Antibody Fv designs against a Sulfolobaceae DUF403 protein

The starting design was an antibody Fv that sat against a helical surface of its target, a DUF403 domain-containing protein from Sulfolobaceae. All structures here were computed, and each change in binding is a model's estimate rather than a measurement.

Target sequence: MISKSTSYKIFWAGRYLERIENLSRTCLLLLDKGLPLQDFQKYLGINEDIVKYIQRNFEIMREDIRSFGNEKVMNAVASLEGAVYSSKESREYFASVLRFTLLLGEIIEDEISPKNIVNIPKKQEEIKTQSNS

Starting Fv: VH: EVQLQESGPSLVKPSQTLSLTCSVTGDTINVRFWSWIRKFPGNKLEYMGYIRYDGETNYHPSLKSRISITRDTSKNQYYLQLNSVTTEDTATYYCASNMGTVWGAGTTVTVSS VL: DIVLTQSPATLSVTPGDSVSLSCRASQSIYFVLHWYQQKSHESPRLLIKYADELESGIPSRFSGSGSGTDFTLSINSVETEDFGMYFCQQLLQLPYTFGGGTKLEIK

Structure prediction before any mutation:
């Protein structure tokens, strides 16, 4: 029962993490092409400022991660929180959010990776490649 | 503008408790992270620990048995307590915000009999 | 503990030279590394956040680069006020270790 609840939180943390990554990456692309963000907001059915939407999705994700995150993960969440609520503007804002979203994703992946569970040296990709040959 | 100022004794005897205060102006300690860092003779820096905006603390593993970081939000101050000091604890002690964004001026503490 | 190794230990230069200071981590710290300057009789000052983000109020002649285990602080056209100690710090996991420092001194 507790493991099912935790599994649900992990799944949705991943969904929200990907959503924030996708939002910030797309906003960067549009800004780099000189395109307005309004069409993107309309396409998604967003009736609020895109920054406010990102903040709301971050808060949901943070609560999901709190149920299973260790110190290293929660510190990465705090770093992303700093970016999400920063006073940076336009391109700099979305670049910062993307950077720390990707960092958080890498840290979560490394913390739950099979290589962190296995007592074998950190040459898993080489062992895997040799076994396929 | 955030400013931090350390205060406390400059001389502490071995086996006693070192107690320092960091007074914060320009921001409330209910946000961010608030750290203690020390610099030993010979320019070696050591991160001692922090108190987080919600009161949670984390410490350097080698200090965990004798360190305590606390706060008083009504005074906008946070504190370092280091028990059972030895001459090896002689250092300049700094308080710092946001993992080192702003540092206090530092206070030199000598542990000597 | 994550060990940060700074090199060189001392770097003697003439004002106007461009220099690079190295920090190497014993394991990957992604980009979670800060650079500090400490001049004589002053407290440390944050220069660079997260490997490459220039702190507000720091001159643009300072820049940072690197990720993983190898990091560089660059100073383009050193000025007389730049002489002093430089430290790197990882903030990935406790203890948040510092490097041993690089002393930048006038030739």
């Amino acid at each position: 029962m507790i493991s099912k609840s935790t599994s649900y939180k992990i799944f949705w943390a991943g969904r929200y993490l990907e959503r924030i990554e996708n939002l910030s990456r797309t906003c960067l692309l549009l800004l780099d092409k000189g395109l307005p963000l309004q069409d993107f907001q309309k396409y998604l059915g967003i009736n609020e400022d895109i920054v406010k939407y990102i903040q709301r999705n971050f808060e949901i994700m943070r609560e999901d991660i709190r149920s299973f995150g260790n110190e290293k993960v929660m510190n990465a969440v705090a770093s992303l929180e700093g970016a999400v609520y920063s006073s940076k503007e336009s391109r700099e804002y979305f670049a910062s959010v993307l950077r720390f979203t990707l960092l958080l994703g890498e840290i979560i992946e490394d913390e739950i990776s099979p290589k962190n569970i296995v007592n074998i040296p950190k040459k898993q990709e080489e062992i895997k490649t040799q076994s396929n040959s | 503008e955030v400013q931090l100022q350390e205060s406390g004794p400059s001389l502490v005897k071995p086996s006693q408790t070192l107690s320092l205060t960091c007074s914060v102006t320009g921001d409330t300690i209910n946000v961010r992270f608030w750290s203690w860092i020390r610099k030993f003779p010979g320019n070696k820096l050591e991160y001692m620990g922090y108190i987080r905006y919600d009161g949670e603390t984390n410490y350097h593993p080698s200090l965990k048995s004798r360190i305590s970081i606390t706060r008083d939000t009504s005074k906008n101050q946070y504190y370092l307590q280091l028990n059972s000091v030895t001459t090896e604890d002689t250092a300049t002690y700094y308080c710092a915000s946001n993992m080192g964004t702003v540092w206090g001026a530092g206070t030199t503490v000598t542990v000597s009999s | 503990d994550i060990v940060l190794t700074q090199s060189p230990a001392t770097l003697s230069v003439t004002p106007g030279d461009s220099v690079s200071l190295s920090c190497r981590a014993s394991q990957s710290i992604y980009f979670v590394l800060h650079w500090y300057q400490q001049k004589s009789h002053e407290s440390p000052r944050l220069l660079i956040k997260y490997a490459d983000e220039l702190e507000s109020g720091i001159p643009s002649r300072f820049s940072g680069s690197g990720s993983g285990t190898d990091f560089t602080l660059s100073i383009n056209s050193v000025e007389t006020e730049d002489f002093g100690m430089y430290f790197c710090q990882q903030l990935l996991q406790l203890p948040y270790t510092f490097g041993g420092g690089t002393k930048l001194e006038i030739k």

Numbering is sequential along each chain. Residues labelled heavy or light belong to the antibody, and the rest belong to the target.

The light chain made most of the initial contacts. In CDR-L1, light Tyr30, Phe31 and Val32 gathered around target Leu103, with light Phe31 also touching Arg99 and Phe100. In CDR-L2, light Tyr50 lay against Phe100, while light Asp52 and Glu53 formed salt bridges with Arg99. CDR-L3 met target Glu71, Lys72 and Asn75, and heavy Phe33 rested on Ala78.

1. Heavy I29S/light Q93S gave stronger predicted binding than the starting design and became the running best. Heavy position 29, in CDR-H1, had no lasting target contact with either side chain. In CDR-L3, the shorter light Ser93 still lay against target Lys72 but lacked the glutamine's hydrogen bond. Elsewhere, heavy Arg32 gained a salt bridge and packing with Glu81, and heavy Arg52 came near the like-charged Arg62. The new salt bridge may have helped, but neither swap could be credited separately.

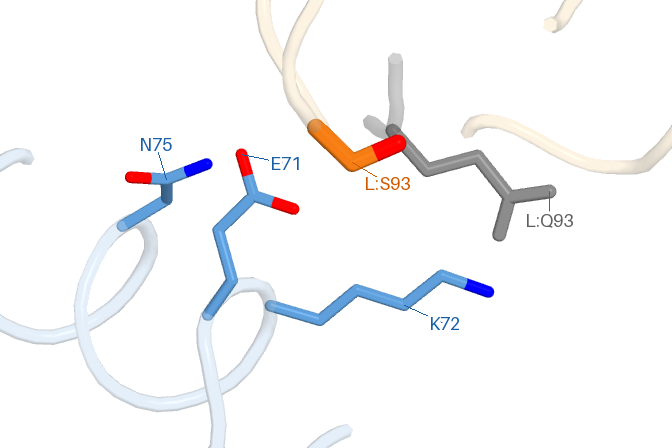
Light Q93S beside target Glu71, Lys72 and Asn75, with the old side chain in gray, the new one in orange and target residues in blue. These views use one predicted model apiece and draw its polar contacts as dashes; the discussion ignores those that don't recur across predictions.

2. With light F31D, predicted affinity was far lower than for the running best. The CDR-L1 phenylalanine had packed against target Arg99, Phe100 and Leu103, and the mutant could not be placed reliably. A small, charged aspartate was probably a poor substitute on this largely nonpolar patch, even with an arginine nearby.

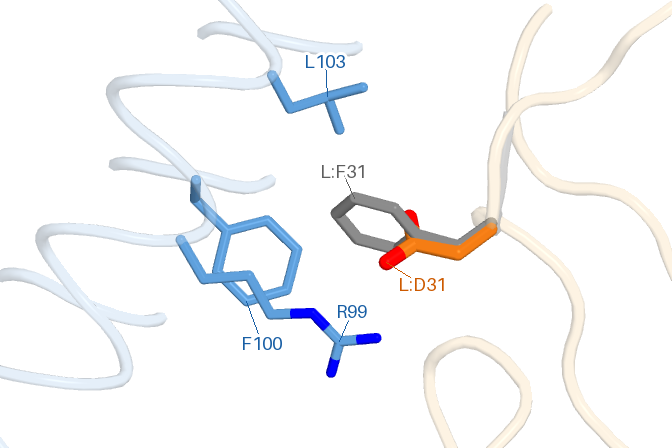
Light F31D laid onto the earlier design's pose, with target Arg99, Phe100 and Leu103.

3. Heavy G100F strengthened predicted binding and was carried forward. Neither residue at this CDR-H3 position touched the target consistently. Heavy Phe33 gained packing on Glu81 and light Leu94 on Asn75, while light Tyr30 lost its contacts with Ile107 and Asp110, and light Glu53 its packing on Arg99. Replacing a flexible glycine may have adjusted the loop and the seating of the Fv, though the contacts offered no direct explanation.

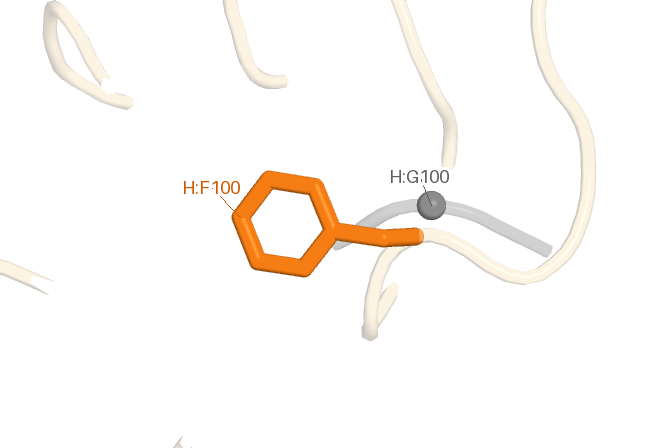
Heavy G100F, with the old binder laid onto the new pose and no target residue near enough to draw.

4. Light L94Y lowered predicted affinity and was dropped. The CDR-L3 leucine had rested on target Asn75, whereas the tyrosine only grazed Asn75 and Glu71. The longer, rigid ring apparently fitted this spot less closely than the branched aliphatic side chain.

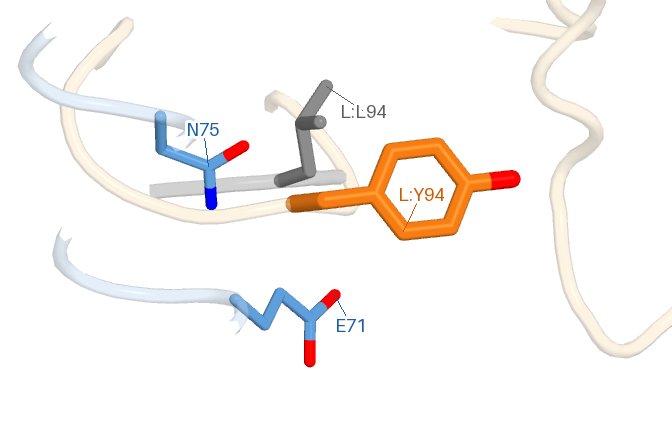
Light L94Y beside target Glu71 and Asn75.

5. Predicted binding was much weaker with heavy R52G. The CDR-H2 arginine had formed a salt bridge with target Glu81 while lying close to Arg62. With glycine, no dependable bound arrangement emerged, which suggested that the side chain contributed more than its proximity to another positive charge cost.

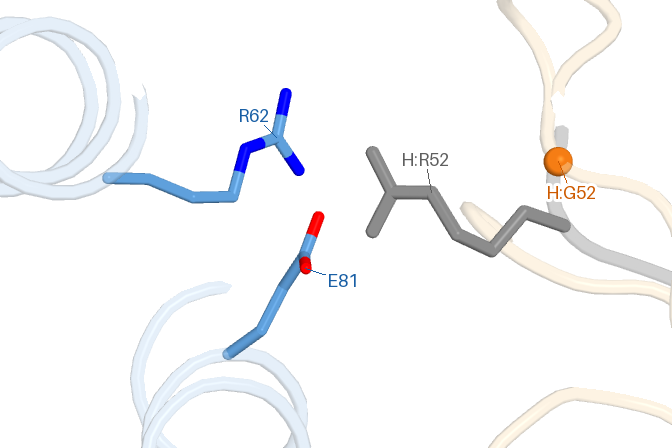
Heavy R52G with target Arg62 and Glu81.

6. The light F31S mutant had far lower predicted affinity. It removed the ring that covered target Arg99, Phe100 and Leu103, and its position on the target was uncertain. Since serine is neutral, the earlier aspartate result was unlikely to reflect charge alone, and lost packing was the plausible common cause.

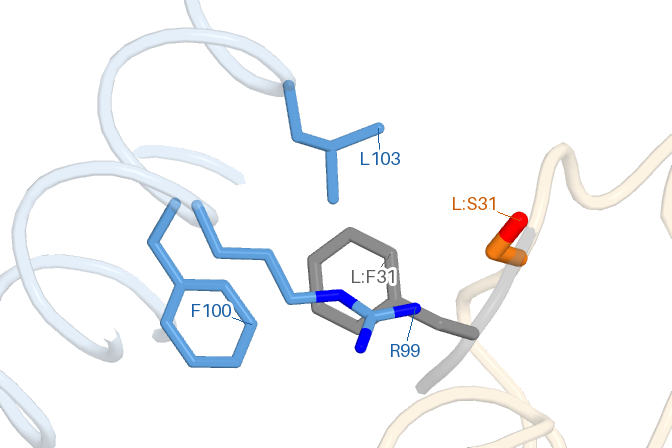
Light F31S with target Arg99, Phe100 and Leu103.

7. Heavy M99K/light L92F left predicted binding about the same, and the running best stayed in place. The Fv, however, adopted a different pose. In CDR-H3, heavy Met99 had packed on target Ala78, while the lysine only brushed Leu102 and Glu106. In CDR-L3, light Leu92 had made a backbone hydrogen bond with Asn75. The phenylalanine instead made one with Arg25 and packed against Arg25, Leu28, Leu29 and Leu98. With the pose changed, this mutant said little about either swap at the original site.

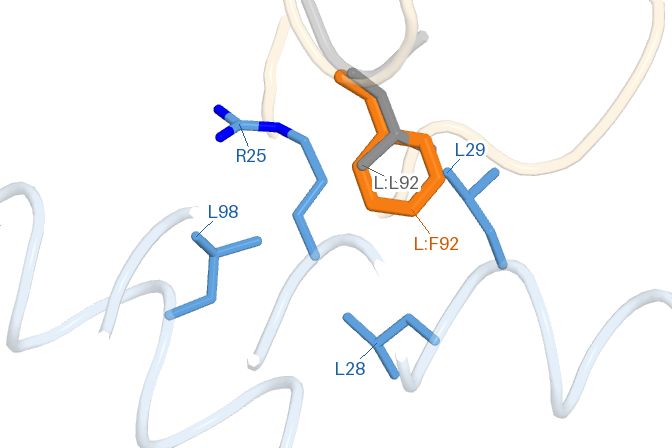
Light L92F with target Arg25, Leu28, Leu29 and Leu98, the old binder laid onto the new pose.

8. Heavy R32K/light L92H weakened predicted binding sharply. Heavy Arg32, in CDR-H1, had formed salt bridges with target Glu59 and Glu81 and packed against Glu81 and Tyr85, while light Leu92 had its backbone bond to Asn75. The mutant yielded no trustworthy pose. Lysine keeps the charge but lacks the broad guanidinium group that can span two carboxylates, and histidine is more polar than leucine, so either swap could have been responsible.

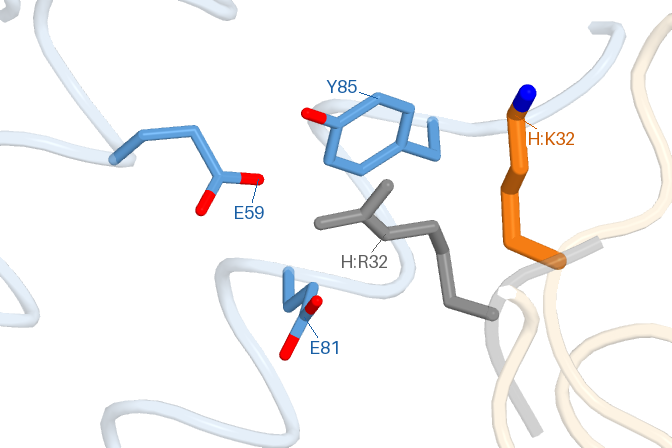
Heavy R32K with target Glu59, Glu81 and Tyr85.

9. For heavy R52D, predicted affinity fell a long way. The arginine's salt bridge with target Glu81 was no longer possible, and the model found no convincing placement. Although a negative charge might have complemented Arg62, aspartate was probably too short to take over the arginine's role and may also have been repelled by Glu81.

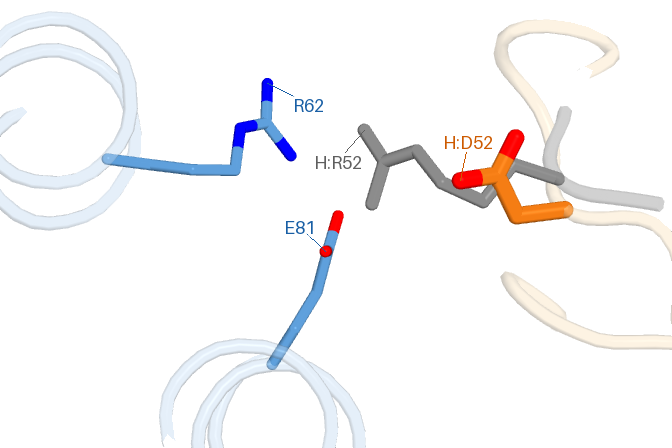
Heavy R52D with target Arg62 and Glu81.

10. Light Y96Q made predicted binding weaker. The CDR-L3 tyrosine had hydrogen-bonded to target Asn75, which the glutamine scarcely reached. An amide can form such bonds too, so the loss probably reflected the reach and rigidity with which the ring presented its hydroxyl.

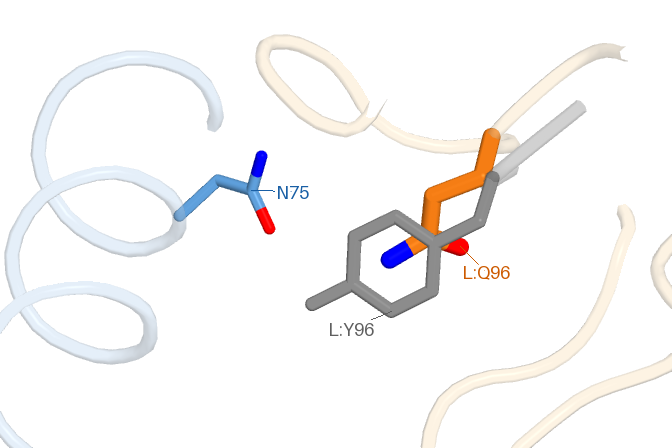
Light Y96Q beside target Asn75.

11. Light F31I gave much lower predicted affinity. Isoleucine kept the contact with target Leu103 but lost those with Arg99 and Phe100. Light Tyr30 regained Ile107 and Asp110, while light Leu94 lost its packing on Asn75. Taken with the aspartate and serine mutants, this suggested that hydrophobicity was not enough and that the patch needed the span of an aromatic ring.

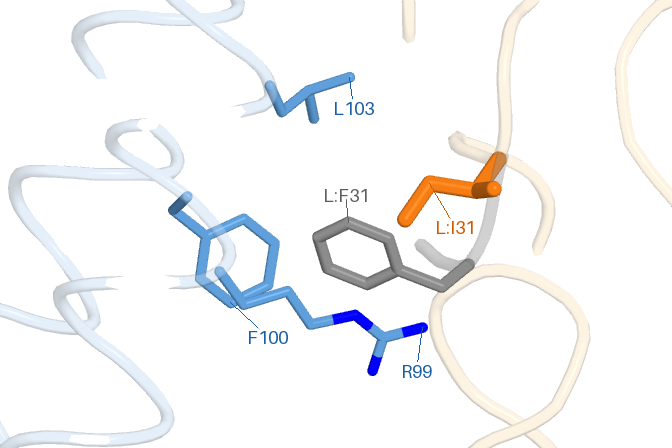
Light F31I with target Arg99, Phe100 and Leu103.

12. Light L92F on its own raised predicted affinity and became the running best. The phenylalanine kept the leucine's backbone hydrogen bond with target Asn75 and added packing on Lys72 and Ile107. The larger ring seemed to fill space between the lysine's aliphatic stem and the isoleucine. The altered pose of mutant 7 had therefore probably depended on heavy M99K, alone or in combination.

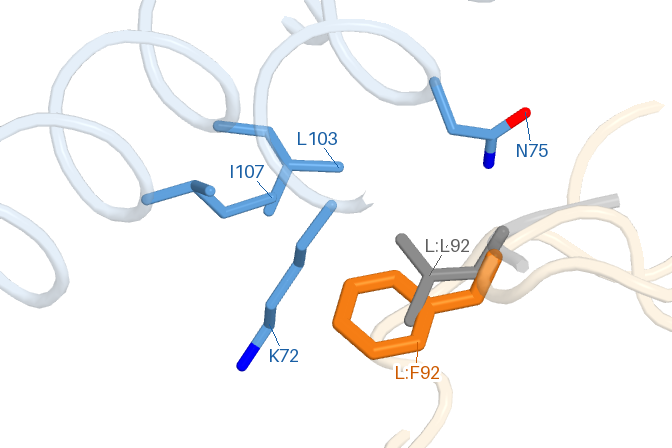
Light L92F with target Lys72, Asn75, Leu103 and Ile107.

13. Heavy R52K left predicted binding far weaker than that of the new running best. The arginine had by now been packing on target Arg62 as well as pairing with Glu81. Lysine kept the salt bridge but lost the packing, and sat near the positive charges of both Arg62 and Arg66. Heavy Arg32 also approached Arg62. Heavy Tyr53 gained a hydrogen bond to Arg62, but heavy Glu56 lost its salt bridge there and light Leu94 lost Glu71. Arginine's flat, delocalized head group may have tolerated these positive neighbours better than lysine's compact charge.

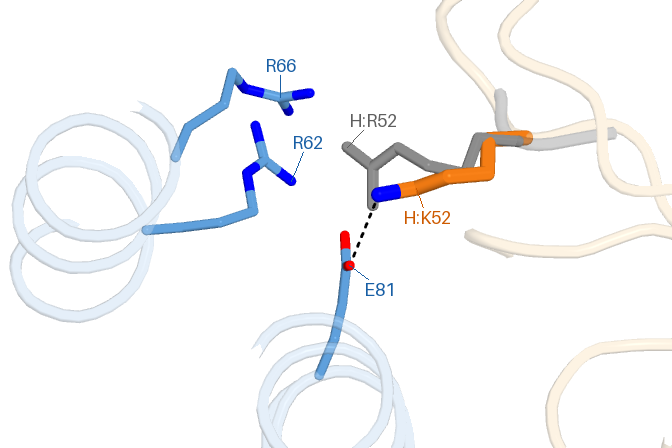
Heavy R52K with target Arg62, Arg66 and Glu81.

14. Predicted affinity dropped steeply with light V32W. The CDR-L1 valine had fitted against target Phe100, whereas the tryptophan mutant had no well-defined position on the target. The bulky indole most likely overcrowded a space suited to a small side chain.

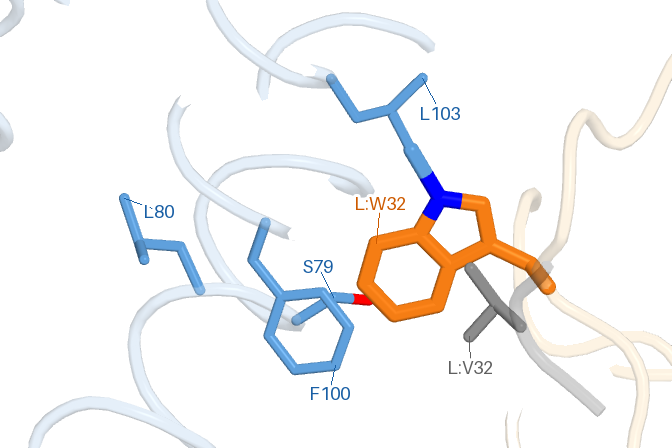
Light V32W with target Ser79, Leu80, Phe100 and Leu103.

15. Heavy R52L/light Y30K produced much weaker predicted binding. Heavy Leu52 held none of the arginine's contacts with target Arg62 and Glu81. In CDR-L1, light Tyr30 had packed on Leu103 and Glu106, and the lysine kept Leu103 while forming a salt bridge with Glu106. Heavy Tyr53 gained hydrogen bonds to Glu59 and Arg62, but heavy Phe33 came away from Ala78 and Glu81, and light Phe92 from Ile107. The other heavy position 52 mutants made the leucine a likely contributor, although the two effects were not separated.

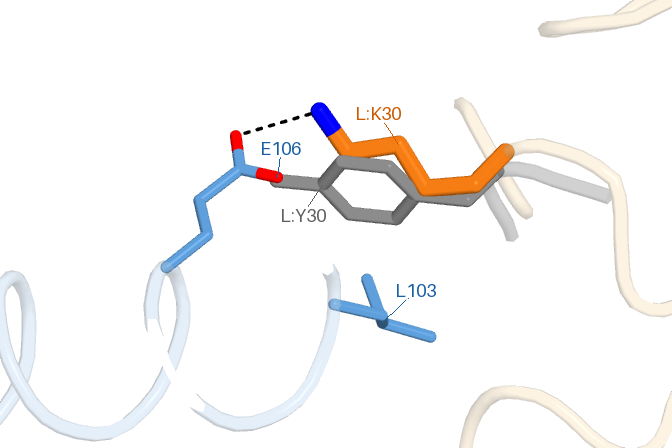
Light Y30K with target Leu103 and Glu106.

16. With heavy R52Y, predicted affinity was lower. Tyrosine packed against and hydrogen-bonded to both target Arg62 and Glu81, but could not reproduce the arginine's salt bridge. Also lost were the heavy Glu56 salt bridge with Arg62, light Tyr30 packing on Glu106 and the light Leu91 backbone bond to Asn75. The decline was milder than for the other swaps here, perhaps because a long, flat, polar side chain preserved part of the arginine's fit.

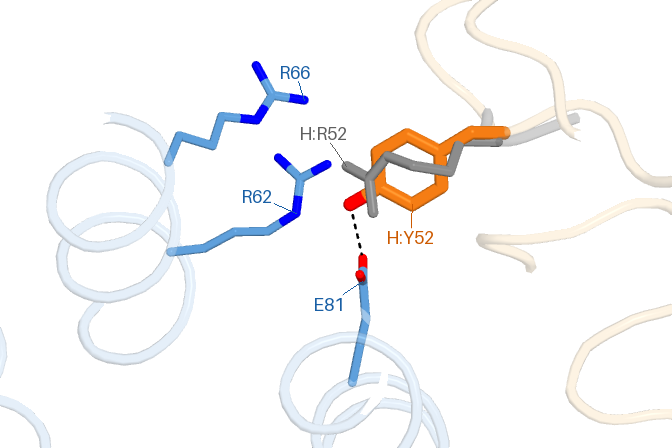
Heavy R52Y with target Arg62, Arg66 and Glu81.

17. Heavy Y53N/light Y50M weakened predicted binding and was not kept. Heavy Tyr53, in CDR-H2, had only skimmed target Glu59 and Glu81, and asparagine made no persistent contact. In CDR-L2, light Met50 retained the tyrosine's backbone hydrogen bond with Arg99 and its packing on Phe100. Heavy Asp54 even gained a salt bridge with Arg62. The contacts did not explain the decline, and neither swap was tested alone.

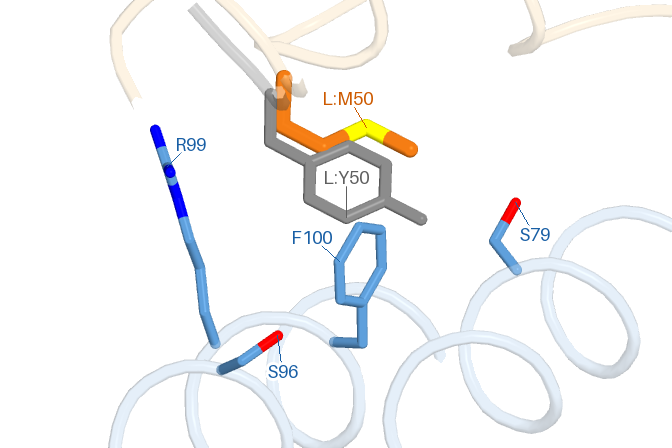
Light Y50M with target Ser79, Ser96, Arg99 and Phe100.

The best design overall was mutant 12, carrying heavy I29S/G100F and light L92F/Q93S. Its predicted binding was far stronger than that of the starting design, and its interface was modelled with confidence.

Final Fv: VH: EVQLQESGPSLVKPSQTLSLTCSVTGDTSNVRFWSWIRKFPGNKLEYMGYIRYDGETNYHPSLKSRISITRDTSKNQYYLQLNSVTTEDTATYYCASNMFTVWGAGTTVTVSS VL: DIVLTQSPATLSVTPGDSVSLSCRASQSIYFVLHWYQQKSHESPRLLIKYADELESGIPSRFSGSGSGTDFTLSINSVETEDFGMYFCQQLFSLPYTFGGGTKLEIK

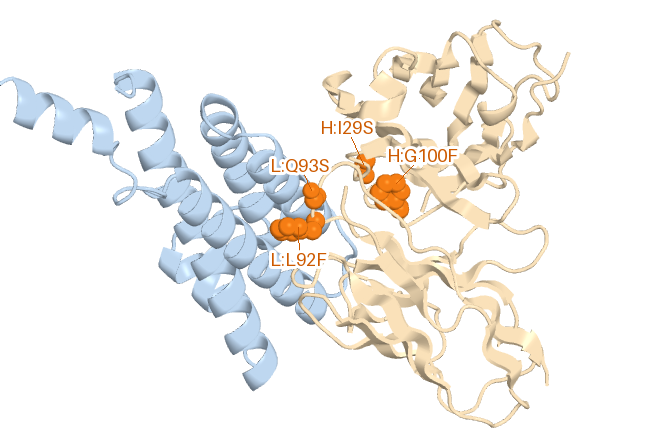
The whole final complex, with the target in pale blue, the binder in pale orange and side chains that differ from the start as orange spheres.

On the target's Arg99, Phe100 and Leu103 patch, the predictions favored an aromatic ring at light position 31 and a small nonpolar side chain at light position 32. Light Tyr30 and Tyr50 added packing, and light Asp52 and Glu53 paired with Arg99, though none of these was tested alone. Around target Lys72, Asn75 and Ile107, the preferred light residues were Phe92 and Leu94 for packing and Tyr96 for a hydrogen bond.

On the charged patch, the predictions favored arginine at heavy position 52, pairing with target Glu81 and lying against Arg62. Heavy Arg32 bridged Glu59 and Glu81, heavy Glu56 paired with Arg62 and Arg66, and heavy Phe33 and Met99 covered Ala78, although their separate contributions were not established. Heavy Phe100 was also favored, apparently indirectly.

The predictions argued against smaller or nonaromatic residues at light position 31, tryptophan at light position 32, tyrosine at light position 94, glutamine at light position 96 and every replacement tried for heavy Arg52. Keeping only the charge or the hydrophobicity of a key side chain did not preserve predicted affinity, so shape and reach appeared to matter as well.